Substitutions in an antibody Fv against ribonuclease P protein component 4

The starting design was an antibody Fv set against a mostly helical surface of ribonuclease P protein component 4 from Saccharolobus islandicus. All structures and binding effects here were computed, not measured.

Target: MRIKNKIKKRIIELIELAYITARKGDLELAREYIKLAEMYSRKGRIKIPLKYKRMFCRKCYTPLITGVTERRRIRSKILIRTCLICNWQRRYVLSRNKGSNKEN

Starting design: VH: QVQLVQSGAEVKKPGASVKVSCKASGYTFLISFMHWVRQAPGQGLEWMGRISPEVGKAKYAPRLQDRVTMTRDTSTSTVYMELSSLRSEDTAVYYCAREEYTFDEGKEDKLYWGQGTTVTVSS VL: DVVMTQSPLSLPVTLGQPASISCKSSQSLLQSDNITYLNWFQQRPGQSPRRLIYKASNRASGVPDRFSGSGSGTDFTLKISRVEAEDVGVYYCMQDVQLPYTFGQGTRLEIK

Predicted complex (target, then binder):
Amino acid sequence: MRIKNKIKKRIIELIELAYITARKGDLELAREYIKLAEMYSRKGRIKIPLKYKRMFCRKCYTPLITGVTERRRIRSKILIRTCLICNWQRRYVLSRNKGSNKEN
Amino acid sequence: QVQLVQSGAEVKKPGASVKVSCKASGYTFLISFMHWVRQAPGQGLEWMGRISPEVGKAKYAPRLQDRVTMTRDTSTSTVYMELSSLRSEDTAVYYCAREEYTFDEGKEDKLYWGQGTTVTVSS
Amino acid sequence: DVVMTQSPLSLPVTLGQPASISCKSSQSLLQSDNITYLNWFQQRPGQSPRRLIYKASNRASGVPDRFSGSGSGTDFTLKISRVEAEDVGVYYCMQDVQLPYTFGQGTRLEIK
């Protein structure tokens, strides 16, 4: 149990470092950190928390920085996130009553 | 506490290469960057580049990218900076510096410096 | 490249008096996370650099409270409220907003 918690912490730290690295303009290294985090997740059979899964493009692994590597639009209560590197989109249904988002 | 110990002073002729080592002691490989910064006599500080020990990839200052190579050896906790085609203006003290990320809001990321390595290039 | 410009380059100060060093960047150091990535370093004679201030205004661990940093955007100031003999050295501002990281020219502080 302690080893799995340490691996989970390292996965999270790699994703956070990837965001910092991308913000400073090194997208290639940032993607390598994401790929390394994904590798640890697969080998350790440790789920990446949803908060961190949403921090990078699932297609090209670029960290998503609003206004830099991603664009956000809201249309008819749907949040549309577009990766500006590979143009992949994710859609989230915004619910006023429960504040929850559902991916289309 | 992390300590960085660099290799000893070097005297080189123009056109040669130099390879400076920086060994970290008292730590494991944490999420970090290793930077190289140099200082010519009586001059200011110049950032040369950095390497990610986790991935082994480096990024260099554009002015130096044709002549500098940074590598690491994870088994010995050592990073290397090699500068080729040396010129007299490469005479400087060369520092390694380790930047460690805490990832906690409001907490200071740590920065440790090596003792410096004097490289003298004389004809 | 982000150009960092310090003034003055030479700063003779009477012991016990305040000192102030200016640093200007060629572009804003404020990022989308609302953090300003400006650092101040001290280099005493014959020593490695030591960070004094990070994120424009935060004192690094072990730095006396007579050192303070301020400013935002492109204009920054390092202040020493009462200069002591041990403060002799060269002071550098540095940006770590984007690669390549760049330093100011340095300000040499001496006791007159």

Residues are numbered sequentially along each chain. Heavy Ile31, Phe33, Val55, Tyr101 and Phe103 covered a patch that included target Leu14, Leu17, Ile20, Leu29 and Tyr33. Salt bridges joined heavy Arg50 and Lys57 to target Asp26 and Glu32, and light Asp33 and Asp96 to target Arg23 and Lys24. Each mutant was made from, and compared with, the best design so far, called the parent.

1. Heavy S32A changed a serine that grazed target Tyr33, and light D33Y replaced the aspartate paired with target Arg23. Predicted target engagement improved greatly, and this mutant became the parent. Light Tyr33 hydrogen-bonded to the backbone of target Arg23 and lay against Arg23, Ile65 and Val68, while heavy Ala32 made little contact. Burying the ring plausibly outweighed the lost salt bridge, though neither substitution was tested alone.

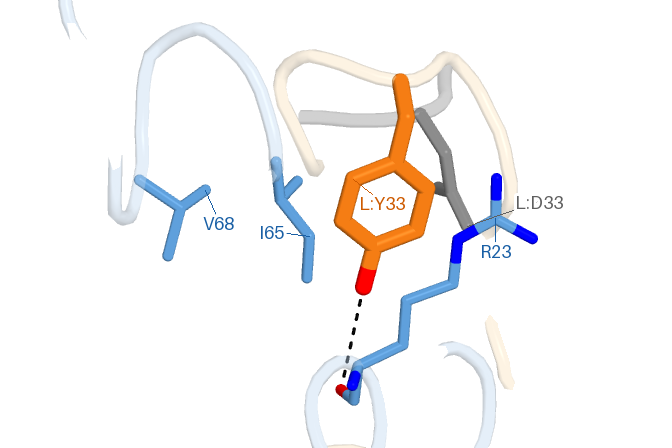
Light D33Y with target Arg23, Ile65 and Val68 in blue, the old side chain (gray) overlaid on the pose of the new (orange). Dashes in these pictures mark polar contacts in a single prediction; the text counts only contacts that most of the models share.

2. Heavy F103I replaced a ring resting on target Glu16, Tyr19, Ile20 and Met55, and light Y33D removed the tyrosine beside target Arg23. The pair sharply weakened predicted affinity, and the parent stayed. The mutant could not be placed reliably, which suggested that at least one of these rings anchored the complex.

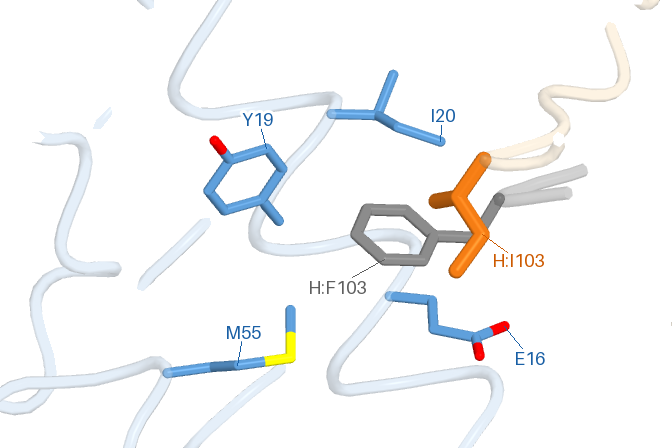
Heavy F103I with target Glu16, Tyr19, Ile20 and Met55.

3. Heavy E54M replaced a glutamate paired with target Arg10, while light S32N and Y101D changed residues hydrogen-bonded to the target backbone at Thr66 and Lys24. Computationally, the mutant bound comparably to the parent, which was retained. Heavy Met54 still met target Leu14, Tyr33 and Leu36, light Asn32 bonded to the backbone of target Gly67, and light Asp101 had no lasting contact. Gains elsewhere, including light Asp96 against target Lys24, may have offset the losses.

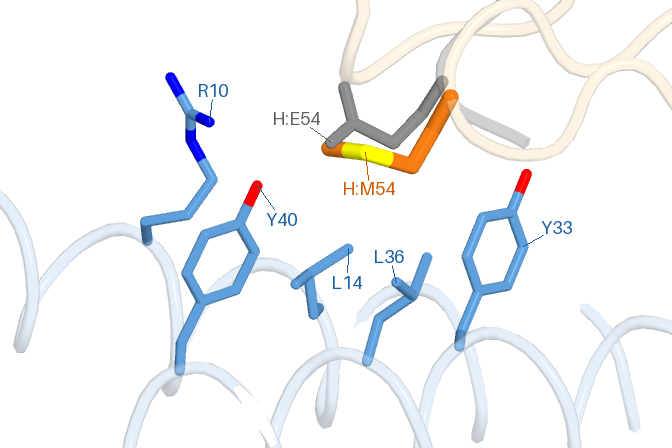
Heavy E54M with target Arg10, Leu14, Tyr33 and Leu36.

4. Heavy E99Q neutralized a partner of target Lys24, and light S32H replaced the serine touching target Thr66 and Gly67. These substitutions appeared to impair modelled binding and were dropped. Heavy Gln99 lost the salt bridge, and light His32 leaned on target Val68 without a backbone hydrogen bond. Either polar loss could have been responsible.

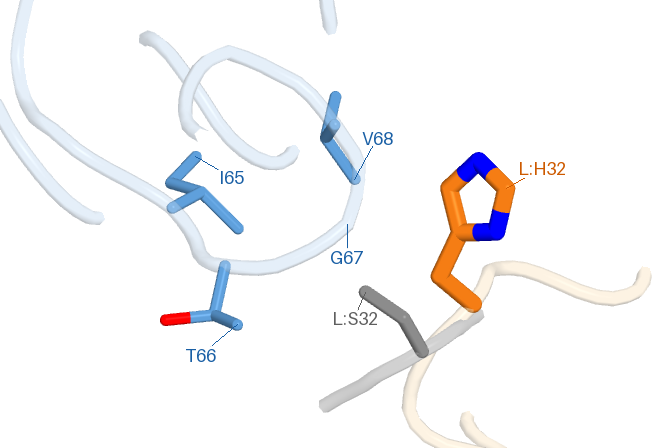
Light S32H with target Ile65, Thr66, Gly67 and Val68.

5. Light Y37I replaced a ring lying against target Arg23 and Lys24, and light V97R changed a valine that skimmed those residues and Gly25. With both, predicted binding was worse, so the parent stood. Light Ile37 lost steady contact, and light Arg97 remained marginal. Isoleucine probably lacked the ring's reach, and arginine may have been ill suited to this positively charged patch.

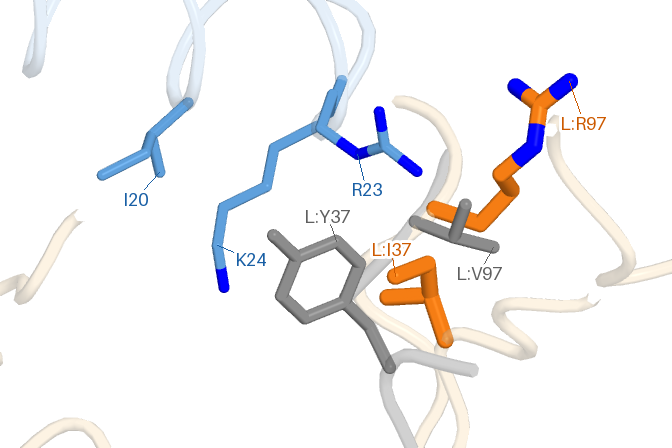
Light V97R and Y37I with target Ile20, Arg23 and Lys24.

6. Heavy L30Y changed a leucine touching target Arg10, and heavy I31L an isoleucine touching target Glu13 and Leu17. For this mutant, predicted affinity rose slightly, making it the parent. Both new side chains kept the same partners, so the contacts did not explain the gain, although a subtly closer fit was possible.

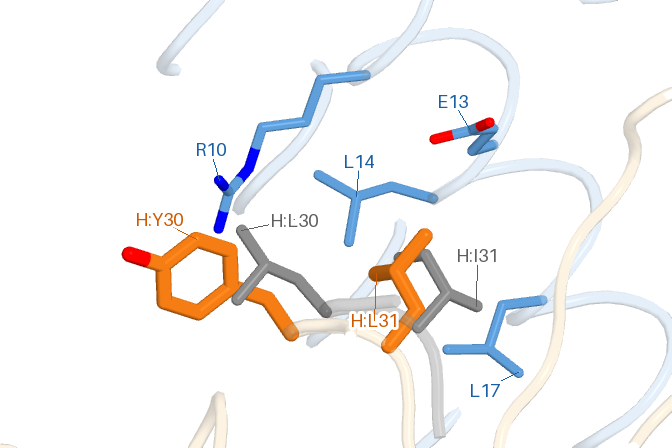
Heavy I31L and L30Y with target Arg10, Glu13, Leu14 and Leu17.

7. Heavy F29N altered a residue with no lasting target contact, and heavy E54D shortened the glutamate that met target Arg10, Tyr33 and Leu36. Modelled engagement was probably reduced, and neither was kept. Heavy Asp54 touched target Leu14 but missed the salt bridge, and heavy Tyr30 also left target Arg10. Removing heavy Phe29, at a position that often supports its loop from within, may have contributed.

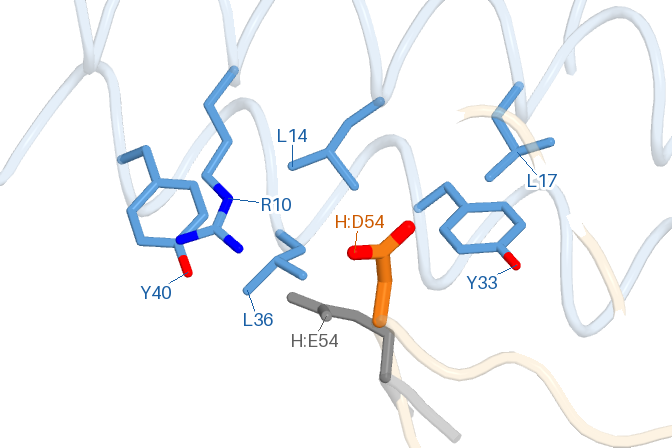
Heavy E54D with target Arg10, Leu14, Tyr33 and Leu36.

8. Heavy L31N, R50K and V55F changed, respectively, the leucine on target Glu13 and Leu17, the arginine paired with target Asp26, and the valine on target Leu29 and Tyr33. They left predicted affinity about as it was, and the parent remained. Heavy Asn31 hydrogen-bonded to target Arg10, heavy Lys50 preserved the salt bridge, and heavy Phe55 extended to target Glu32 and Leu36. Heavy Ser52 lost its hydrogen bond to target Tyr33, so gains and losses perhaps cancelled.

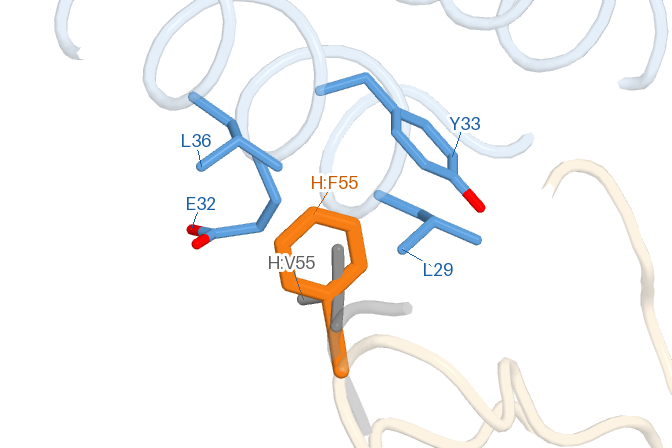
Heavy V55F with target Leu29, Glu32, Tyr33 and Leu36.

9. Heavy E54D again shortened the partner of target Arg10, now alongside light Q31R at a glutamine that brushed target Val68. In the computation, this mutant bound far less favorably than the parent and was discarded. No dependable arrangement of the complex emerged, so contacts could not show why.

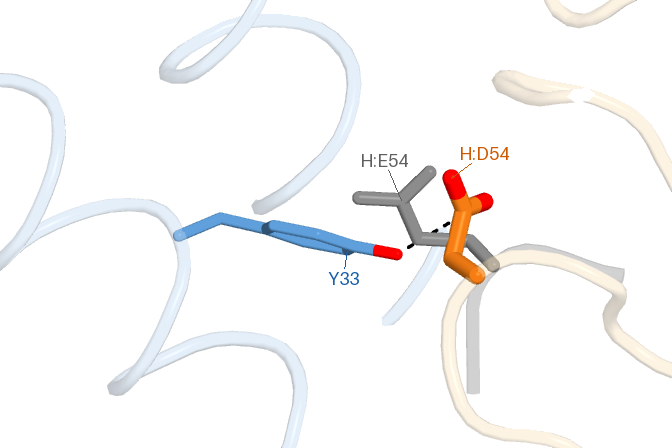
Heavy E54D with target Tyr33, the parent overlaid on the mutant's pose.

10. Heavy F33M replaced a ring on target Thr21, Leu29 and Tyr33, heavy E54D shortened the acid beside target Arg10, and light N34G changed a residue without steady contact. The combination appeared to improve predicted binding slightly and became the parent. Heavy Met33 touched only target Leu29, but heavy Asp54 now held target Arg10 while meeting Leu14 and Tyr33, and heavy Glu105 paired with target Arg23. The aspartate's fit seemed to depend on the accompanying substitutions.

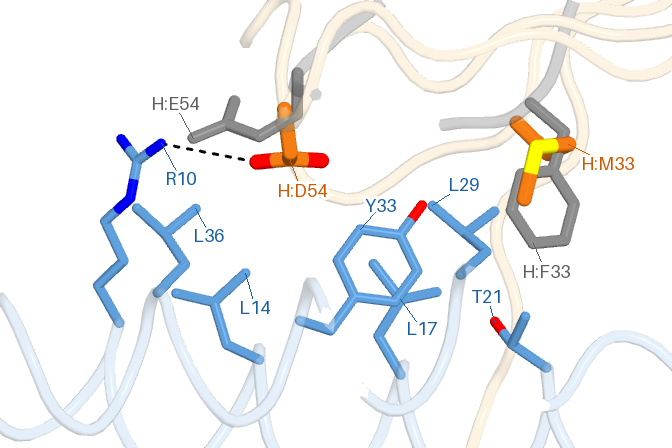
Heavy E54D and F33M with target Arg10, Leu14, Thr21, Leu29 and Tyr33.

11. Heavy S52M replaced a serine that touched target Leu29 and hydrogen-bonded to target Tyr33, and heavy Y101W enlarged a ring on target Leu17, Ile20 and Lys24. Under these substitutions, predicted binding was far worse, and the parent was kept. The mutant's placement was uncertain. Either larger side chain may have overfilled a snug site.

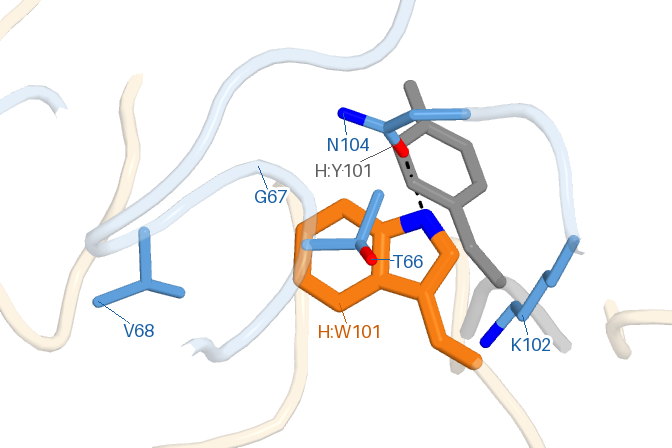
Heavy Y101W with target Thr66, Gly67 and Val68, the parent overlaid on the mutant's pose.

12. Heavy E99D shortened the glutamate paired with target Lys24, and light Q31R again replaced the glutamine near target Val68. For this mutant, computed affinity fell, and it was set aside. Heavy Asp99 lost the salt bridge, although light Arg31 bonded to the backbone of target Lys24. The shorter reach, or added positive charge near a basic patch, could have caused the decline.

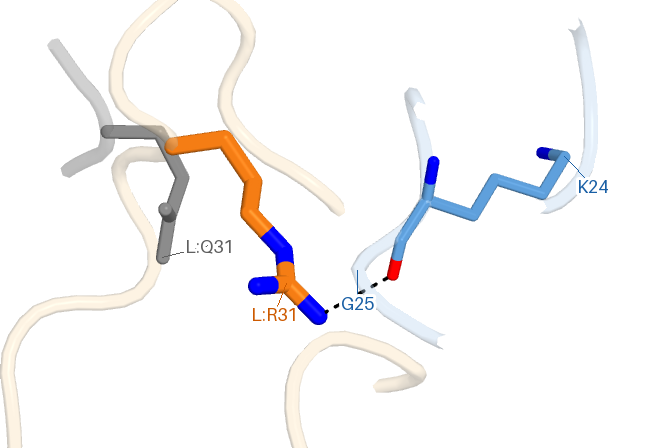
Light Q31R with target Lys24 and Gly25, the parent overlaid on the mutant's pose.

13. Heavy D54E lengthened the partner of target Arg10, heavy F103A removed the ring on target Glu16, Tyr19, Ile20 and Met55, and light Y33G removed the ring on target Arg23, Ile65 and Val68. Predicted engagement was greatly reduced, leaving the parent in place. The Fv shifted: heavy Ala103 met target Glu13, light Gly33 hardly reached target Arg23, and heavy Glu54 lost contact. The missing aromatic surface was the likeliest cause.

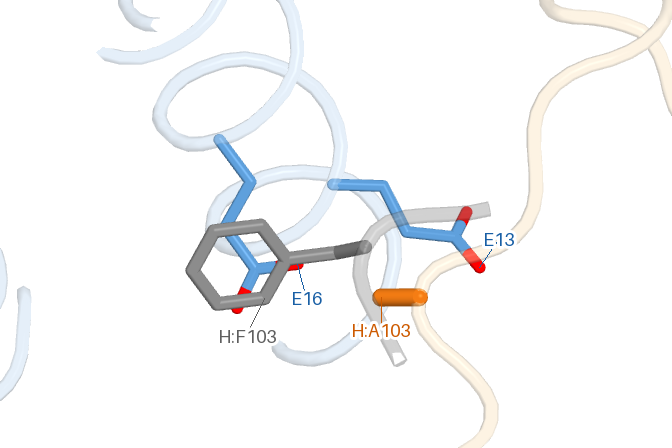
Heavy F103A with target Glu13 and Glu16, the parent overlaid on the mutant's pose.

14. Heavy L31I changed the leucine on target Glu13 and Leu14, light S32E the serine bonded to the backbone of target Thr66, and light I35T an isoleucine grazing target Arg23. Together they greatly weakened predicted affinity and were dropped. Heavy Ile31 kept only target Glu13, light Glu32 lost the hydrogen bond, and light Thr35 had no steady partner. Earlier parents had tolerated heavy Ile31, so the light substitutions seemed likelier causes.

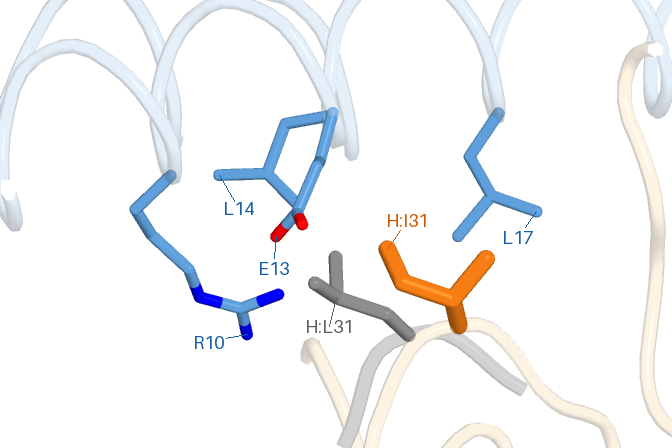
Heavy L31I with target Arg10, Glu13, Leu14 and Leu17.

15. Heavy E99D again shortened the partner of target Lys24, and light T36N changed a threonine without lasting target contact. Computationally, the mutant bound much less favorably than the parent and was not kept. Heavy Asp99 retained its salt bridge this time, and light Asn36 stayed off the target. Light Ser32 lost target Thr66 and Gly67, and heavy Lys59 its bridge to target Asp26. A disturbed light-chain loop was possible, but contacts at the substituted positions did not explain the drop.

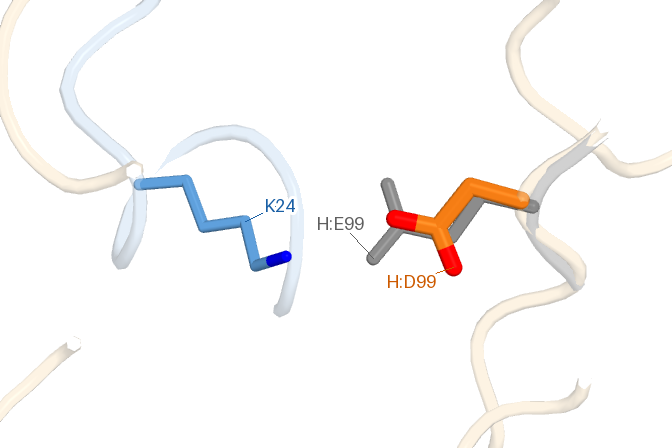
Heavy E99D with target Lys24.

The best design was mutant 10, predicted to bind far better than the start, with a confidently modelled interface. It carried heavy L30Y, I31L, S32A, F33M and E54D, and light D33Y and N34G.

Final design: VH: QVQLVQSGAEVKKPGASVKVSCKASGYTFYLAMMHWVRQAPGQGLEWMGRISPDVGKAKYAPRLQDRVTMTRDTSTSTVYMELSSLRSEDTAVYYCAREEYTFDEGKEDKLYWGQGTTVTVSS VL: DVVMTQSPLSLPVTLGQPASISCKSSQSLLQSYGITYLNWFQQRPGQSPRRLIYKASNRASGVPDRFSGSGSGTDFTLKISRVEAEDVGVYYCMQDVQLPYTFGQGTRLEIK

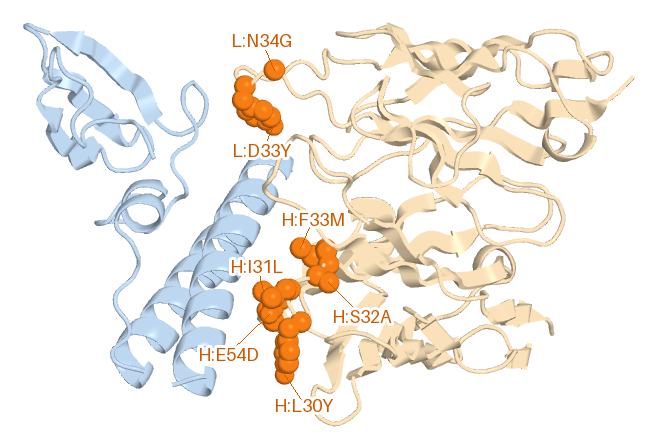
The final complex, with the target pale blue, the binder pale orange and side chains that differ from the start as orange spheres.

Against this target, the predictions favored aromatic side chains on the exposed nonpolar patches: light Tyr33 on target Ile65 and Val68 beside Arg23, heavy Phe103 on target Tyr19, Ile20 and Met55, heavy Tyr101 on target Leu17 and Ile20, and light Tyr37 along target Arg23 and Lys24. Around these they favored complementary charges, with heavy Asp54, Glu105 and Glu99 facing target Arg10, Arg23 and Lys24, light Asp96 also on that lysine, and heavy Arg50, Lys57 and Lys59 facing the target's acidic Asp26, Glu28 and Glu32. Small hydrogen-bonding residues suited heavy 52 and light 32, while heavy 31, 54 and 55 accepted some variety.

The changes to avoid, as inferred from combined substitutions, were stripping those rings, adding bulk at heavy 52 and 101 together, shortening or neutralizing heavy Glu99, and placing arginine at light 31 or 97 near the target's basic patch.